# Editing a minibinder against a DUF86 domain-containing protein

The target was a DUF86 domain-containing protein from Bacillales, and the starting design was a 74-residue minibinder. All structures and binding effects described here were computed, and none was measured.

Target sequence: MFLSQIFNSINISVQEKVVAELLEMNHKTKEFGLTLTPDQVQNMVAVRNKVLHDYGRVELGIEVTKELMEVFCTSPYINADNYASTLNELHEIFYYLRNETQDQIGDFKLIQIMKDSFDNECAGSLDLLKSKLEGFAEDVRREALLRESLFEGDE

Starting design: SNLSKKEKEEILQKLLIPKLREVLAKVFPEDRVIHLEYGGKKEKFKNSKEIVEYFEKSRDAPLMIAVIIQLMNQ

Backbone model:
Amino acid sequence: MFLSQIFNSINISVQEKVVAELLEMNHKTKEFGLTLTPDQVQNMVAVRNKVLHDYGRVELGIEVTKELMEVFCTSPYINADNYASTLNELHEIFYYLRNETQDQIGDFKLIQIMKDSFDNECAGSLDLLKSKLEGFAEDVRREALLRESLFEGDE
Amino acid sequence: SNLSKKEKEEILQKLLIPKLREVLAKVFPEDRVIHLEYGGKKEKFKNSKEIVEYFEKSRDAPLMIAVIIQLMNQ
């Protein structure tokens, strides 16, 4: 098997594969009256890539994006007019939160925390969500520091 | 159609590794910690140079390197 042939056989853009896989999520989200157009998916992938770069990350899987689409499509504060733009901002908030919690919390757990706060105390406000999650992340960091100091001398 | 071990190493060293180094330098031009996540693996690197060194040593690097190059070019 040629290494050059391997390189050429992935000639189909990784972006094209990612866009197609995310468009397939419409089958699930249309049950809630929410779908994304190909242009909206392409823009969301661009936002994701920029966010990953800004936070020093290279992720080959798109499971976070898929989970954001699926989990947030059930929110009473999301409709066809704001679904795409809300998802774009949620990528920024998610990776900010992942970095600020120092990777101590699993991705799907973080998304559930975001969704619960978005739907309840934030009442669909993304500005309030970011503010609340900054406080949550500070608490996580503080608890981690306390845990480290309690075990450092005796463990 | 089969490449020798020497031909595979030459393509890796002359094509894939130089391109990987180039694209990583464009995206991460300064020393910073980089998190690489794929196939259930999570790797943490001090800088992009460590990523290049990691893939220079990997037996299954060519396909993964090509995917990373495409992702970084978006």
């Amino acid at each position: 098997m040629f290494l050059s042939q391997i390189f050429n056989s992935i000639n189909i853009s990784v972006q094209e594969k990612v866009v197609a896989e995310l468009l397939e999520m419409n089958h699930k989200t249309k049950e809630f009256g929410l779908t994304l157009t190909p242009d909206q998916v392409q823009n969301m992938v661009a936002v994701r890539n920029k966010v990953l770069h800004d936070y020093g990350r290279v992720e080959l899987g798109i499971e976070v994006t898929k989970e954001l689409m699926e989990v947030f499509c059930t929110s009473p504060y999301i409709n066809a007019d704001n679904y795409a733009s809300t998802l774009n901002e949620l990528h920024e908030i998610f990776y900010y939160l992942r970095n600020e919690t120092q990777d101590q919390i699993g991705d799907f757990k973080l998304i559930q925390i975001m969704k619960d706060s978005f739907d309840n105390e934030c009442a669909g406000s993304l500005d309030l969500l970011k503010s609340k999650l900054e406080g949550f992340a500070e608490d996580v960091r503080r608890e981690a520091l306390l845990r480290e100091s309690l075990f450092e001398g005796d463990e | 159609s089969n490449l020798s071990k020497k031909e595979k190493e030459e393509i890796l060293q002359k094509l894939l590794i130089p391109k990987l180094r180039e694209v990583l330098a464009k995206v991460f031009p300064e020393d910073r910690v980089i998190h690489l996540e794929y196939g259930g693996k999570k790797e943490k690197f001090k800088n992009s140079k460590e990523i290049v060194e990691y893939f220079e040593k990997s037996r299954d690097a060519p396909l993964m390197i090509a995917v990373i190059i495409q992702l970084m070019n978006q």

The binder's first strand lay along a short target strand, with His35 and Glu37 making backbone hydrogen bonds to the target's Gly56, Val58 and Leu60. Binder helix 3 covered the target's Val14, Val58 and Leu60, while helix 1 and the following loop reached its Leu3, Phe7 and His53. Each mutant was made from the best design so far and compared with it.

## P29A

With P29A, the binder was far less likely to bind, by the model. Pro29, in the loop after helix 1, had no steady target contact, and the mutant could not be placed reliably on the target. Proline restricts the backbone and may have steadied the loop in this design, but the contacts gave no explanation.

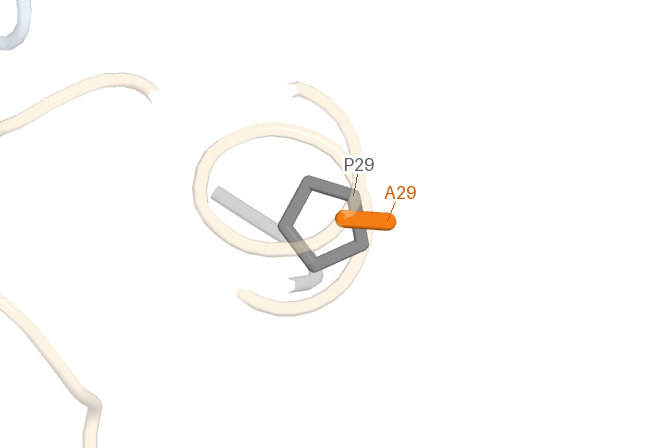
P29A laid onto the earlier pose, with the old side chain gray and the new one orange; target residues, blue in close-ups, are too distant to be drawn. Dashes in these pictures mark polar contacts in a single prediction; only those that persist from model to model count as bonds in the text.

## E9F/K42G

The E9F/K42G pair was predicted to weaken binding greatly. The binder's Glu9, in helix 1, had no stable contact, while its Lys42, in strand 2, lay near the like-charged target Arg98. The mutant's placement was uncertain. Glycine can destabilize a strand and an exposed phenylalanine is poorly solvated, so either edit could have been responsible.

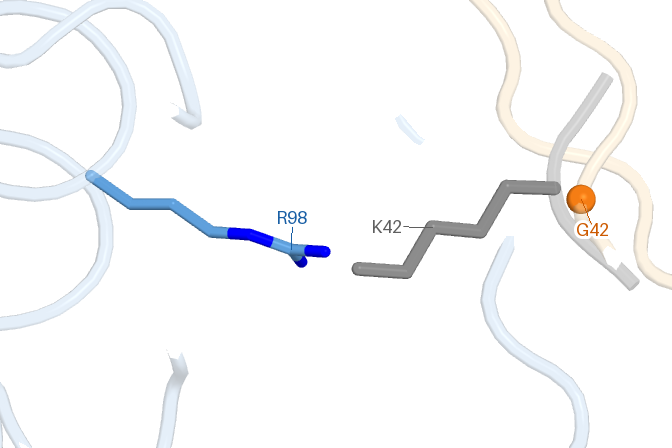
K42G laid onto the earlier pose, with target Arg98.

## E30P

E30P was predicted to be harmless but no improvement. Neither glutamate nor proline at this binder loop position engaged the target steadily, and the loop apparently accommodated the stiffer residue.

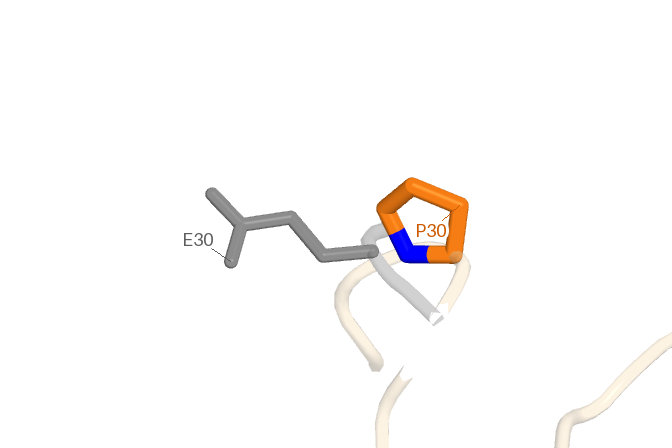
E30P, with the old binder laid onto the new pose and no target residue close enough to draw.

## Q70E

The modelled interface was essentially unchanged by Q70E. In binder helix 3, Gln70 had rested against target Val14 and hydrogen-bonded to its backbone. Glutamate, which lacks the amide donor, lost the bond but kept the packing, suggesting that the bond mattered little in this pose. The starting design remained the best design so far.

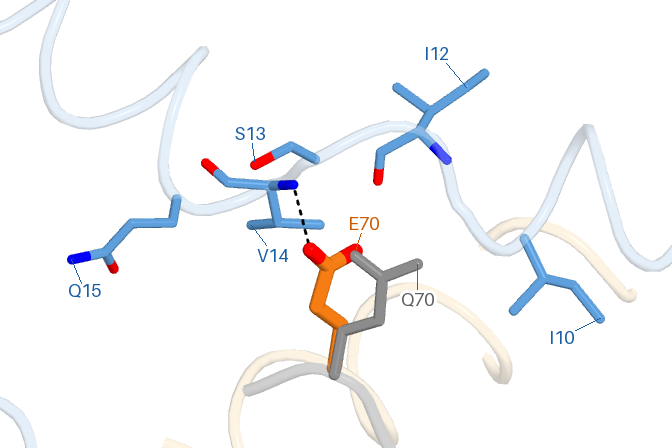
Q70E with target Ile10, Ile12, Ser13, Val14 and Gln15.

## E9K/I65T

The E9K/I65T mutant was expected to be a much stronger binder, and both edits were carried forward. Neither binder position, 9 in helix 1 or 65 in helix 3, held a steady target contact before or after, yet the pose shifted. The binder's Met64 and Leu71 left target Leu60 and its Met72 left target Val58. Binder Ala66 now met Leu60, and Arg32 gained contacts with the target's Tyr55 backbone and Gly56.

In the new arrangement, binder Gln70 lay against the target's Val58 and Leu60 and hydrogen-bonded to its Asn49. The charge reversal or the smaller, more polar threonine may have helped helix 3 settle differently, but their contributions could not be separated.

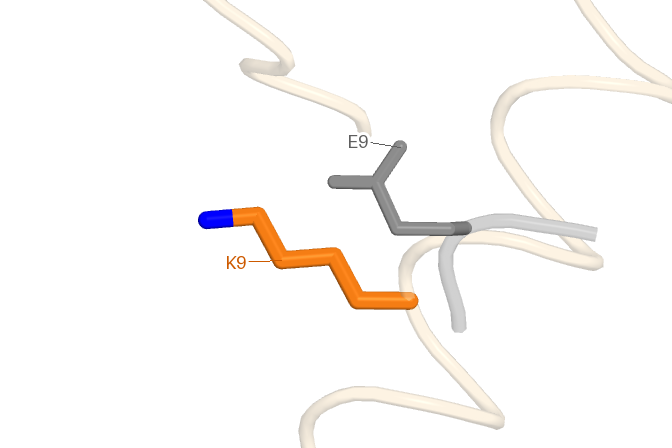
E9K, with the old binder laid onto the new pose and no target residue close enough to draw.

## L71Q

The modelled interface deteriorated sharply with L71Q. Binder Leu71, in helix 3, had been packed against target Val58. Glutamine instead lay against target Asn49, with a hydrogen bond involving the backbone. The pose moved, and the binder lost the contact of its Lys19 with target Phe7 and those of its Arg32 with target Tyr55 and Gly56. A polar amide was probably a poor substitute for leucine against the nonpolar valine.

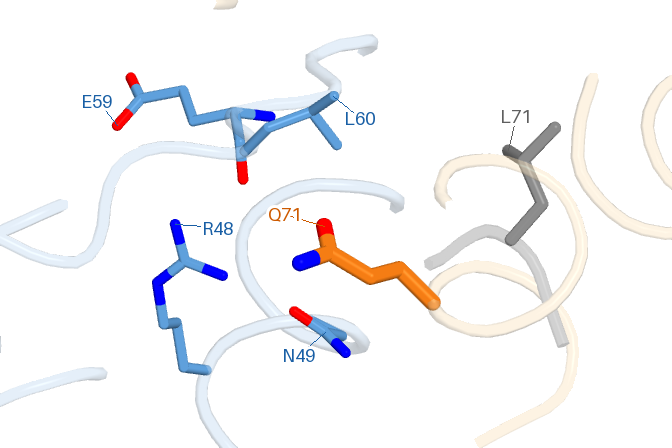
L71Q, with the old binder laid onto the new pose, near target Arg48, Asn49, Glu59 and Leu60.

## R32F

R32F left predicted binding about where it was. The binder's loop residue Arg32 had donated hydrogen bonds to the backbone of target Asp54 and Tyr55, whereas phenylalanine kept only the contact with target Gly56. Other contacts were traded, with binder Met72 gaining target Asn11 and binder Ile69 losing target Phe7. The arginine's bonds appeared dispensable, perhaps because water competes well for such partners.

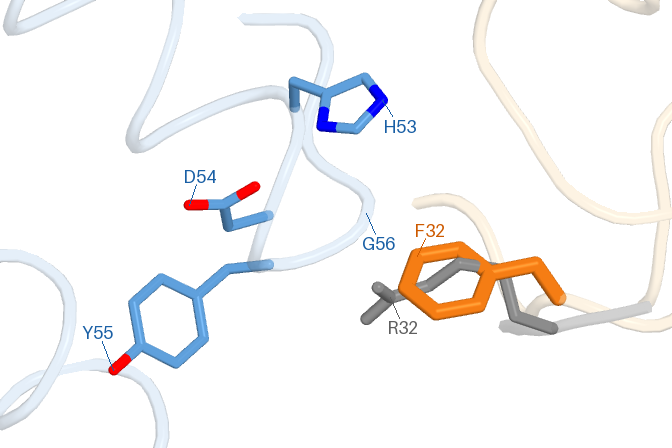
R32F with target His53, Asp54, Tyr55 and Gly56.

## G39D/Q70E

Together, G39D and Q70E were predicted to be harmful. In the binder loop after strand 1, Asp39 only grazed target Leu60, where glycine had made no lasting contact. Glu70 lay against target Val14, giving up the glutamine's bond to Asn49 and its packing against Val58 and Leu60. Binder Val67 also lost Val58. Q70E had been neutral earlier, but Gln70 now had different partners and may have been harder to replace. A contribution from Asp39 could not be excluded.

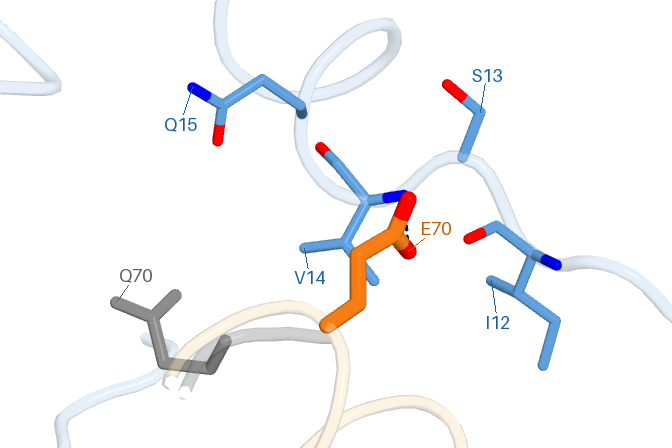
Q70E, with the old binder laid onto the new pose, near target Ile12, Ser13, Val14 and Gln15.

## R32H/N73H

The R32H/N73H mutant was about as likely to bind as the best design so far, by the model. Binder His32 lost the arginine's backbone bonds and merely brushed target Gly56. In helix 3, His73 preserved the asparagine's hydrogen bonds to target Asn11 and Gln15, though it no longer touched Asn49. Histidine can both donate and accept hydrogen bonds, which may explain why it could stand in for the amide. The edits were not retained.

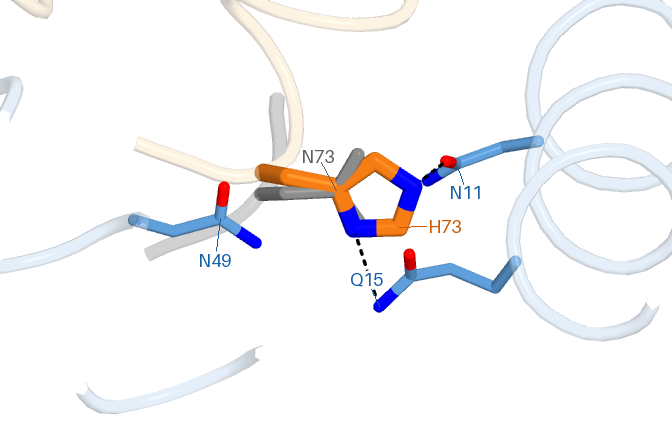
N73H with target Asn11, Gln15 and Asn49.

## E37S

E37S was predicted to strengthen binding and was carried forward. Binder Glu37, in strand 1, had formed a salt bridge with target Arg98, but it also sat close to three acidic target residues, Glu59, Asp103 and Asp107. Serine kept the backbone bonds to target Val58 and Leu60 and the packing against Glu59. Relief from charge repulsion probably outweighed the lost salt bridge.

Elsewhere, binder Gln74 gained contacts with target Asn49 and Leu52 and a bond to the Arg57 backbone, while binder Arg32 withdrew from target Tyr55 and Gly56.

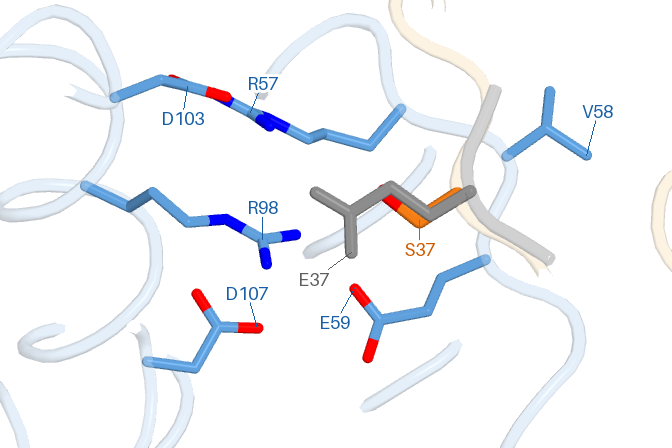
E37S with target Arg57, Val58, Glu59, Arg98, Asp103 and Asp107.

## G39D/M64T

No appreciable change in binding was predicted for G39D/M64T. Neither the binder's loop position 39 nor its helix 3 position 64 engaged the target consistently, before or after. The tolerance of Asp39 here pointed toward Glu70 as the cause of the loss with G39D/Q70E, although the background and accompanying edit differed.

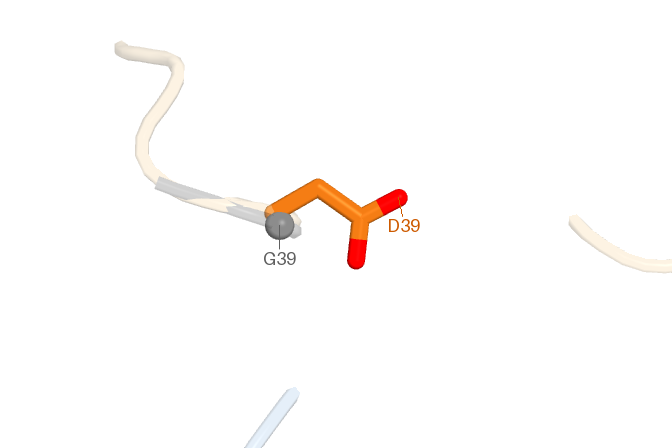
G39D, with no target residue close enough to draw.

## I51M

I51M was expected to make a much weaker binder. Position 51, in binder helix 2, had no steady target contact with either side chain. The pose nevertheless shifted, separating binder Lys19 from target Phe7 and breaking both the hydrogen bond from binder Val27 to target His53 and the salt bridge from binder Lys42 to target Asp107. Replacing a branched side chain with a longer, flexible one may have disturbed the binder's internal packing.

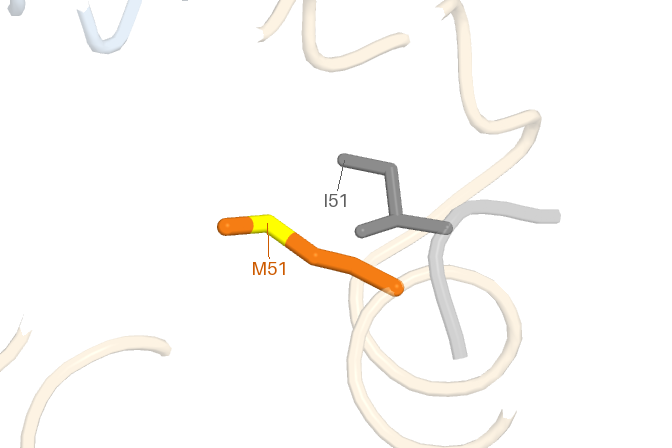
I51M, with no target residue close enough to draw.

## N73Q

The model made the N73Q mutant far less likely to bind. Binder Asn73 had hydrogen-bonded to target Asn11 and rested against Gln15, whereas glutamine held no steady contact. The pose changed, and the binder's Ala66 and Ile68 lost the target's Leu60 and Phe7, respectively. Because the larger histidine had been tolerated alongside R32H, bulk alone was an unlikely cause. The extra methylene may have put the amide out of position.

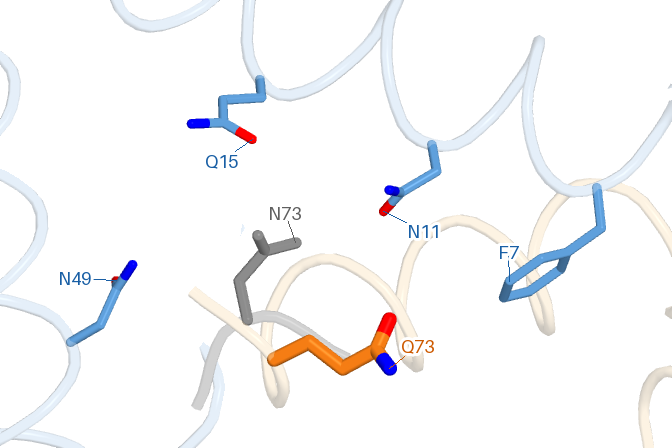
N73Q with target Phe7, Asn11, Gln15 and Asn49.

## K8Q/P29A

K8Q/P29A was predicted to be neutral. Neither binder site, in helix 1 or the following loop, made a stable target contact before or after, although binder Arg32 regained a bond to the target's Asp54 backbone. P29A alone had carried a large predicted penalty in the starting design. The intervening edits may have made the complex more tolerant, or K8Q may have compensated.

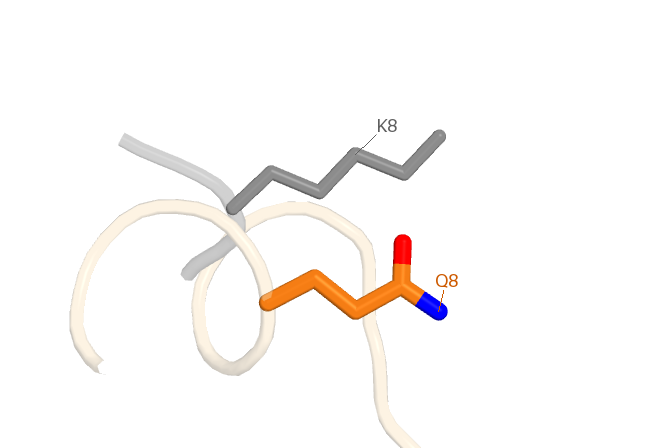
K8Q, with no target residue close enough to draw.

## L15Q/Y38N

With L15Q/Y38N, the modelled interface neither improved nor deteriorated. Gln15 in binder helix 1 still touched target Leu3, and Asn38 in strand 1 still touched target Leu60, which binder Leu36 now also reached. These two contacts apparently did not require large hydrophobic side chains.

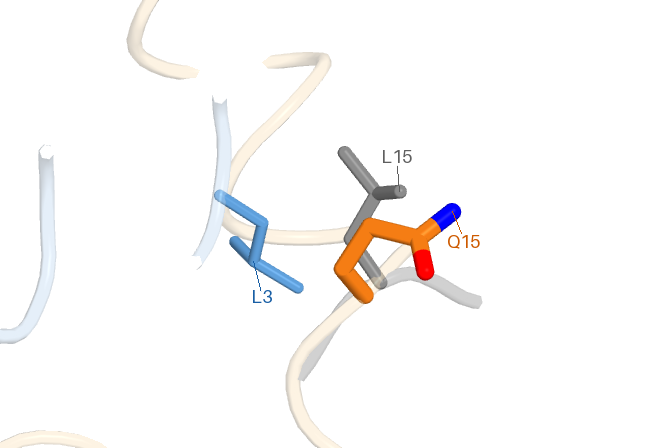
L15Q with target Leu3.

## Q70H/N73T

The Q70H/N73T pair was predicted to weaken binding. Binder His70 stayed against target Val58 and Leu60 and added packing and a hydrogen bond to the Glu59 backbone, but lost the bond to Asn49. Binder Thr73 kept target Gln15 but lost the bond to Asn11. The binder's Val27, Phe28 and Gln74 also lost packing against the target's His53, Val58 and Leu52, respectively. The bonds to the two target asparagines may have helped seat helix 3, though neither edit was tested alone.

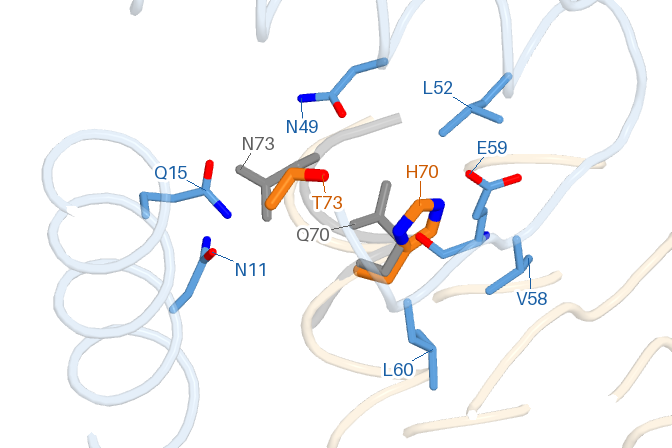
Q70H/N73T with target Asn11, Gln15, Asn49, Leu52, Val58, Glu59 and Leu60.

## The final design

The best design overall was E9K/I65T/E37S. It had a confidently modelled interface and was expected to be a much stronger binder than the starting design.

Final sequence: SNLSKKEKKEILQKLLIPKLREVLAKVFPEDRVIHLSYGGKKEKFKNSKEIVEYFEKSRDAPLMTAVIIQLMNQ

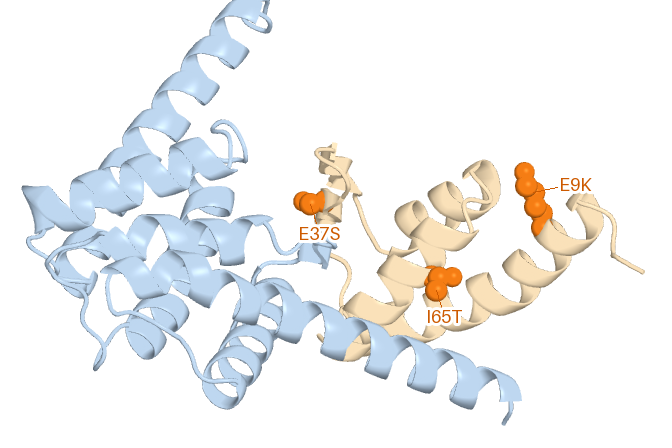
The final complex, with the target pale blue, the binder pale orange and the side chains that differ from the start as orange spheres.

## What the target wants from a binder

The predictions favor a binder strand that pairs, through the backbone at positions 35 and 37, with the target's Gly56, Val58 and Leu60. Position 37 is better small and neutral than acidic, given the target carboxylates nearby.

They also favor nonpolar cover for the target's hydrophobic residues. In the final model, binder Phe28, Leu36 and Leu71 met Val58, Ala66 and Val67 met Leu60, and Leu16, Ile68, Ile69 and Met72 met Phe7. Of these, only Leu71 was edited, and the result argued for keeping it hydrophobic. Well-placed polar groups complete the interface, with binder Gln70 bonding to target Asn49 and binder Asn73, or possibly histidine, to target Asn11. Binder positions 15, 32 and 38 appear permissive.

The predictions disfavor glutamine at binder position 71 or 73, methionine at 51, and paired edits that cost Gln70 its bond to Asn49. Positions without target contacts also deserve care, since edits there accompanied both large predicted losses and the largest predicted gain.